Student: The target is a cupin from Croceicoccus.

Target sequence: MVVVSESDVMVREPPPHGAIGMSTAYRISDAAPQPRTMEFRRRVLDVGAAIGEHPISHDEVYYVTAGEGVVISDGVEAALKPGMAAYLYEGAVVGMRQTGDAPLSIIIAYPVAAK

Starting nanobody sequence: QVQLQESGGGLVQAGGSLRLSCAVSGISFSILNFYWYRQAPGKQRELVAIITRKGVANYADSAKGRFTISRDNTKNTVYLQMDNLKPEDTAVYYCNASGGFSFYWGQGTQVTVSS

All structures and binding outcomes here are computer predictions, not measurements. Numbering each chain sequentially, what does the binder mutation I50→V do?

Tutor: It is predicted to be neutral, so the starting design remains the incumbent. The shorter CDR2 side chain still meets target G48 but loses I20, while binder N96 and S98 gain hydrogen bonds to target R97, perhaps compensating.

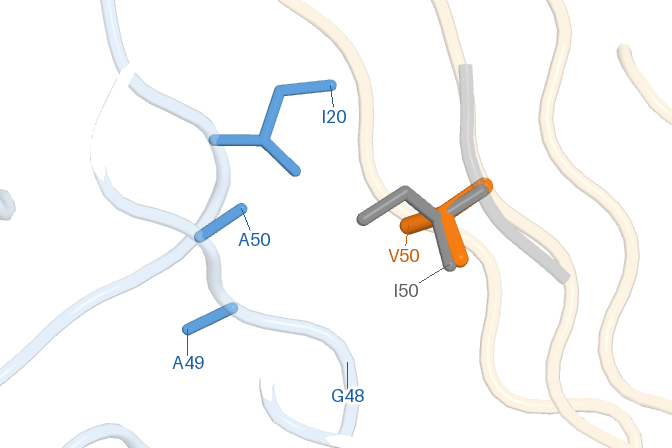
I50→V near target I20, G48, A49 and A50, with the old side chain gray, the new one orange and target residues blue. These views use one predicted model apiece and draw its polar contacts as dashes; a bond that most other predictions lack is treated as absent in the text.

Student: What about G99→L in CDR3?

Tutor: Predicted affinity is far lower. Binder G99 has no stable target contact, yet with leucine the nanobody cannot be placed reliably. Lost contacts don't explain this; the loop may need glycine's flexibility or small size.

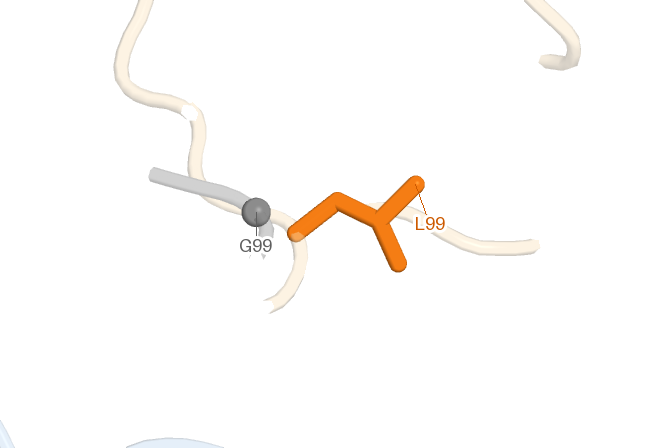
G99→L, with no target residue near enough to show.

Student: And F103→P?

Tutor: It is predicted to destabilize the complex severely. This CDR3 phenylalanine lies against target V70, E77, A78 and A79, and the candidate has no dependable binding mode. Proline removes the aromatic surface and constrains the backbone, and either could matter.

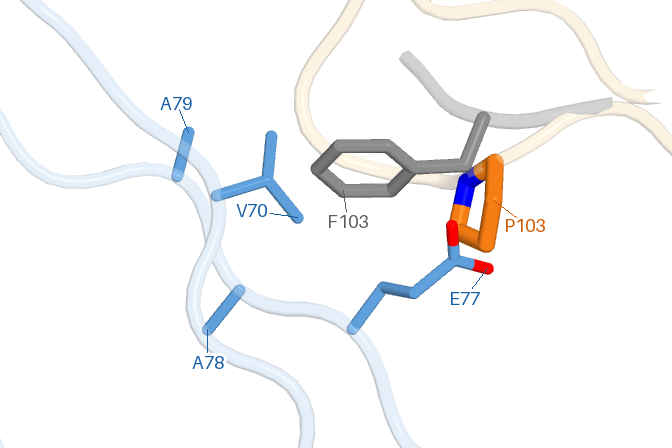
F103→P overlaid on the earlier pose, beside target V70, E77, A78 and A79.

Student: How does Y35→W + Y59→F + F101→N fare?

Tutor: Predicted affinity is higher, making this the incumbent. In CDR1, the larger W35 ring keeps tyrosine's contact with target R97 and also reaches T99. Binder position 59 still only grazes target I20, while N101 gives up phenylalanine's packing against target A79 and K81. Elsewhere, binder N96 gains a hydrogen bond to target R97. No single mutation can take the credit.

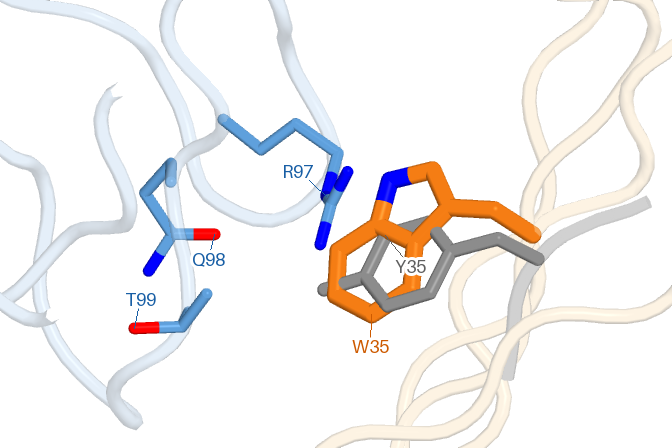
Y35→W beside target R97, Q98 and T99.

Student: What happens with N33→T + F59→M + N96→Y?

Tutor: The combination is predicted to be very damaging. In the incumbent, N33 in CDR1 hydrogen-bonds to the backbone of target T99, N96 in CDR3 bonds to target E77 and R97, and F59 is peripheral. The candidate has no reliable placement, possibly because those polar contacts are disrupted.

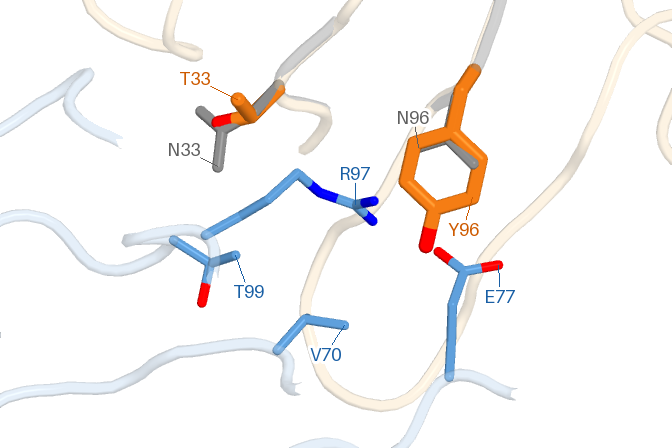
N96→Y + N33→T overlaid on the earlier pose, near target V70, E77, R97 and T99.

Student: And I50→Y + T52→I + N96→E?

Tutor: Predicted affinity is much lower, and no convincing complex emerges. Binder I50 rests on target G48 and T52 skims V47 and G48, so bulkier replacements may crowd that loop. Glutamate at 96 could also repel target E77. These effects cannot be separated.

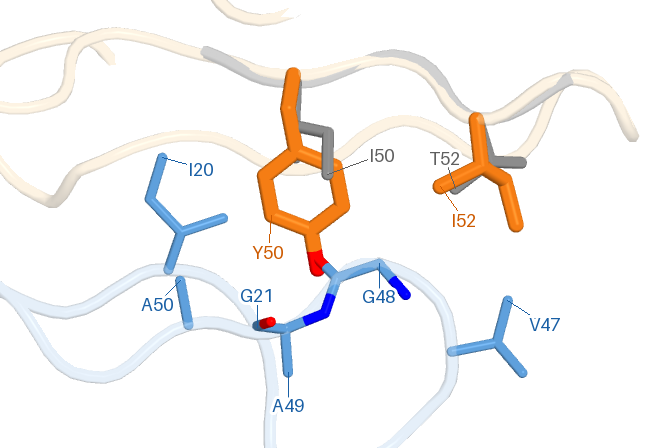
I50→Y + T52→I overlaid on the earlier pose, near target I20, G21 and V47 through A50.

Student: What about W35→L + S98→Y + F103→S?

Tutor: It is predicted to be strongly deleterious, leaving the bound arrangement uncertain. The binder loses one ring against target R97 and T99 and another against the V70 patch, while adding bulk where S98 only brushes target T99. Lost aromatic packing is one plausible cause.

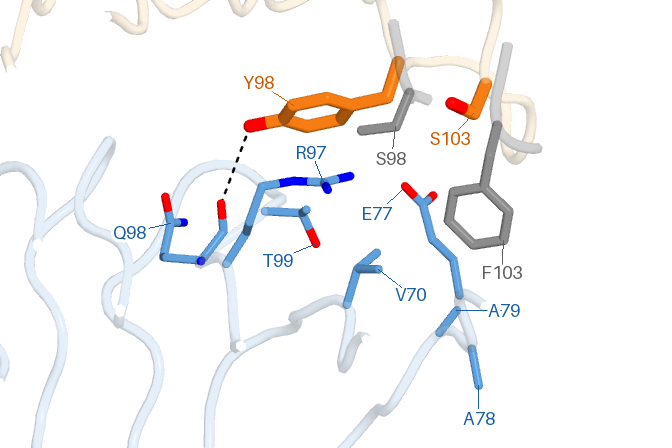
F103→S + S98→Y near target V70, E77 through A79 and R97 through T99.

Student: How does N33→K + I50→V + R53→K compare?

Tutor: It is predicted to be tolerated, and the incumbent stays. Binder K33 bonds to the backbone of target G100 as well as T99, V50 touches target I20 and G48, and K53 preserves the salt bridge to target D101. Losses elsewhere, including binder N96's bond to target E77, may offset the gains.

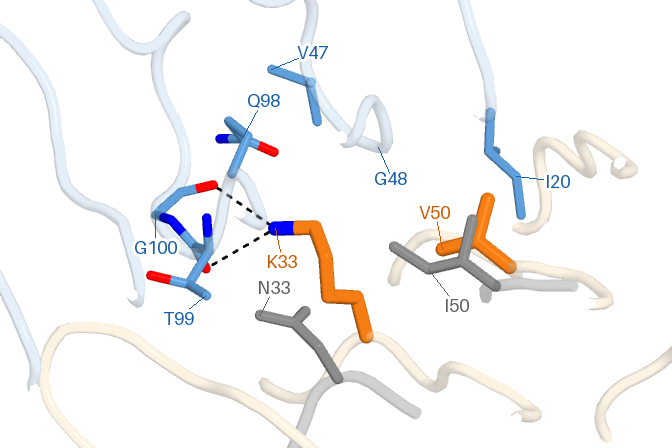
N33→K + I50→V near target I20, V47, G48 and Q98 through G100.

Student: What does W35→S do?

Tutor: It is predicted to be neutral, so W35 is retained. Serine gives up the packing against target R97 and T99, hardly reaching R97. The contacts don't explain why that costs so little.

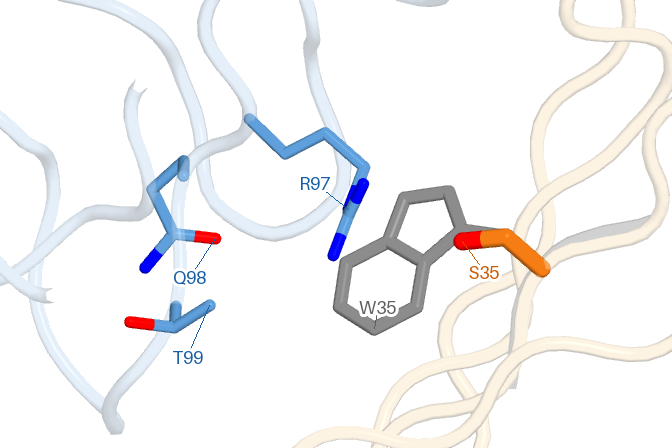
W35→S beside target R97, Q98 and T99.

Student: And I50→M?

Tutor: This is predicted to stabilize the complex and is carried forward. Methionine meets target G48 just as isoleucine does, but binder W35 now trades target T99 for G48, A49 and A50. The flexible, unbranched chain may let the ring settle against that loop. Binder N96 loses its bond to target E77.

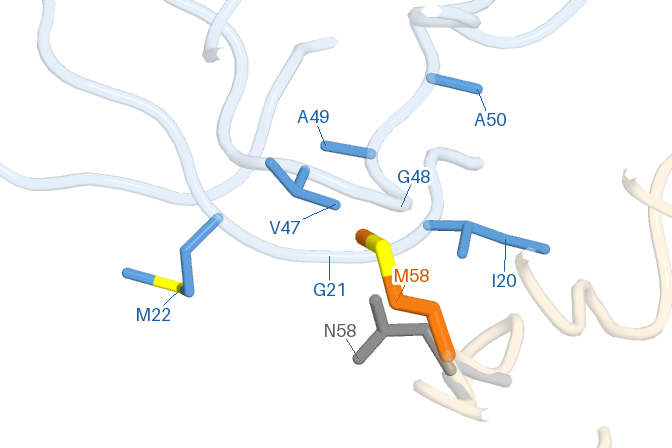
N58→M overlaid on the earlier pose.

Student: What about I31→S + N33→Q + A57→T?

That draft skips a candidate, so the sequence resumes from the design that still carries I50.

Tutor: Against that earlier incumbent, N58→M + N96→R + F103→M has far lower predicted affinity and no trustworthy placement, so it is dropped. Binder N58 touches target I20 and G21 and bonds to the G48 backbone, which methionine is ill suited to do. Arginine at 96 may repel target R97, and F103's ring is lost too. The design carried forward is the one with I50→M.

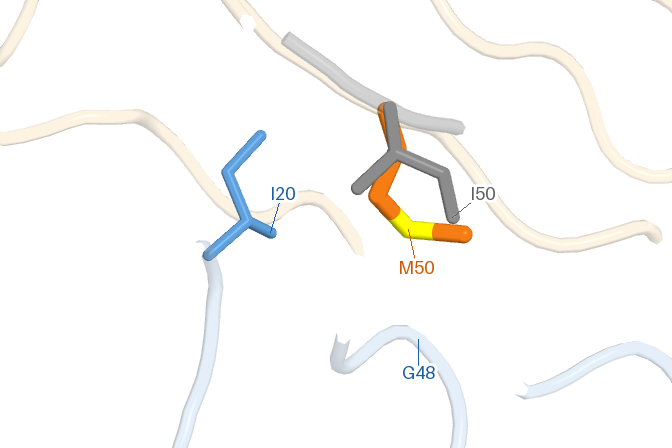
I50→M beside target I20 and G48.

Student: Then how does I31→S + N33→Q + A57→T compare with that incumbent?

Tutor: It is predicted to be beneficial and becomes the incumbent. The longer Q33 exchanges a backbone bond to target T99 for bonds to the Q98 and G100 backbones, while resting against T99. Binder positions 31 and 57 make no lasting contact before or after. Binder R45 also gains a salt bridge to target E77, and S98 a bond to target R97. Glutamine's reach may help, but it is not isolated.

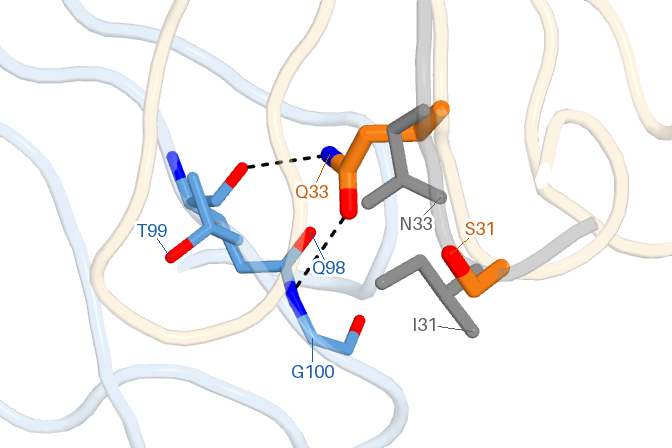
N33→Q + I31→S near target Q98, T99 and G100.

Student: And T52→L + F59→G + G100→M?

Tutor: It is predicted to be highly damaging. Binder L52 gains packing against target V47, but M100 swaps glycine's backbone bond to target T99 for contact with E68, and binder N58 loses target G21. Position 59 stays marginal to target I20, though glycine there might loosen CDR2. The cause remains unresolved.

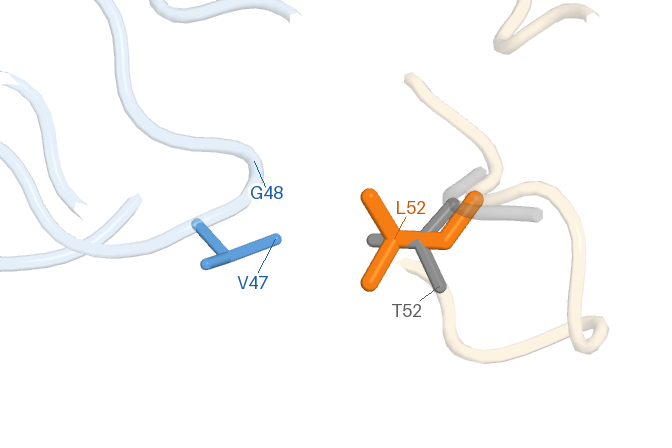
T52→L beside target V47 and G48.

Student: What does G99→L do in this incumbent?

Tutor: Predicted affinity is lower. Neither residue holds a target contact, but neighboring binder S98 loses its bond to target R97, again suggesting an effect on loop shape.

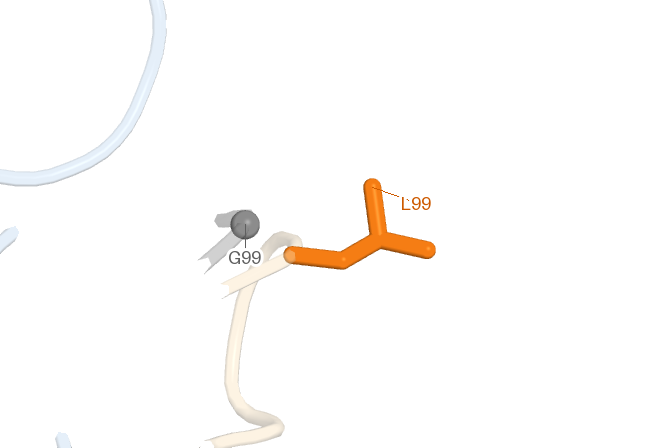
G99→L, with no target residue near enough to show.

Student: How about N96→D?

Tutor: It is predicted to destabilize the complex greatly. Binder N96 now only brushes target E77 and R97. Aspartate forms a salt bridge with R97 but sits near the negative E77, and binder W105 loses its bond and packing to E77. Repulsion probably outweighs the new attraction.

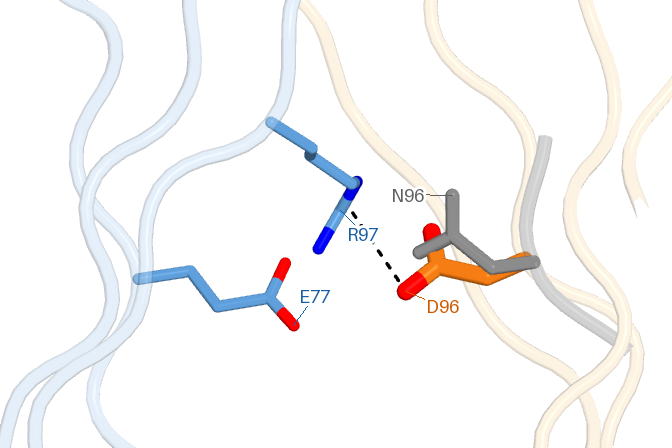
N96→D beside target E77 and R97.

Student: And N58→W?

Tutor: Predicted affinity is far lower, with no credible bound arrangement. This CDR2 asparagine fits against target I20 and G21 while bonding to the G48 backbone. Tryptophan is probably too large to reproduce that fit.

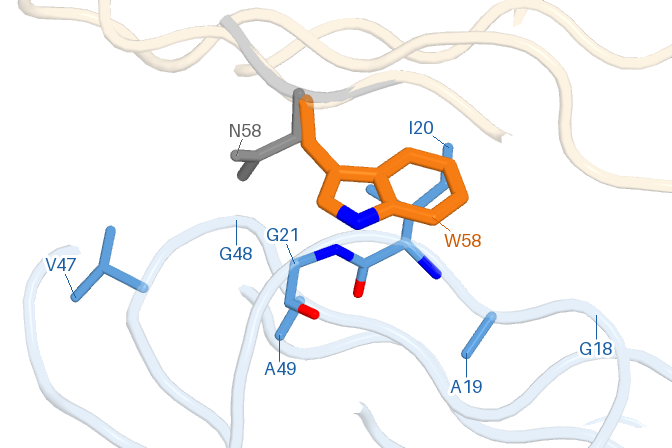
N58→W overlaid on the earlier pose, near target G18 through G21 and V47 through A49.

Student: What about W35→Y?

Tutor: It is predicted to be deleterious, so W35 stays. Tyrosine keeps target R97 and adds I20 and a Q98 backbone bond, but loses G48, A49 and A50. Binder Q33 also loses its contacts with target T99 and G100. Tryptophan may matter mainly once it reaches the G48 loop, which would fit serine being tolerated earlier.

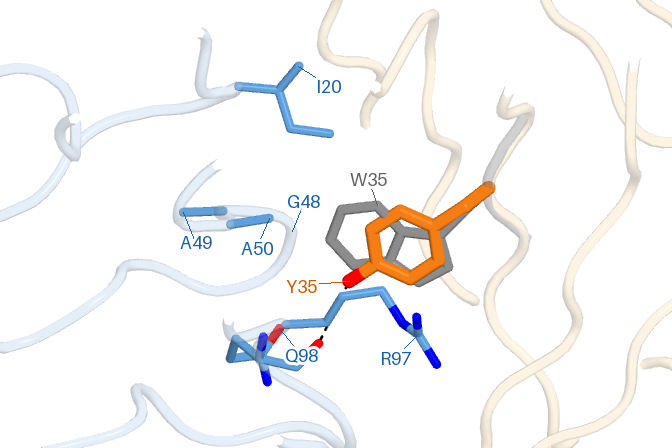
W35→Y near target I20, G48 through A50, R97 and Q98.

Student: Which design is best overall?

Tutor: The incumbent, carrying I31→S + N33→Q + Y35→W + I50→M + A57→T + Y59→F + F101→N, has far higher predicted affinity than the start.

Final sequence: QVQLQESGGGLVQAGGSLRLSCAVSGISFSSLQFWWYRQAPGKQRELVAMITRKGVTNFADSAKGRFTISRDNTKNTVYLQMDNLKPEDTAVYYCNASGGNSFYWGQGTQVTVSS

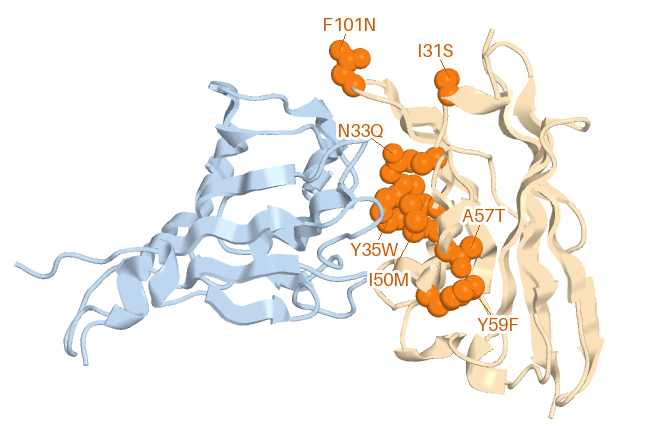
The final complex, with the target pale blue, the binder pale orange and the changed side chains as orange spheres.

Student: What does this target want from a binder?

Tutor: The predictions favor aromatic F103 on the target's V70, E77 and A78 patch, and W35 with flexible M50 against its G48 loop. They favor amides that reach exposed target backbone, Q33 and N58, and a positive residue at 53 facing target D101. Binder framework residues, never varied here, also contribute contacts: Y37 with target R97, Q44 and R45 with E53, L47 with I20 and A50, and R45 and W105 with E77.

They favor keeping binder 96 small and neutral beside the opposite charges of target E77 and R97, and keeping glycine at binder 99. They disfavor aspartate at 96, bulk at 58 and proline at 103.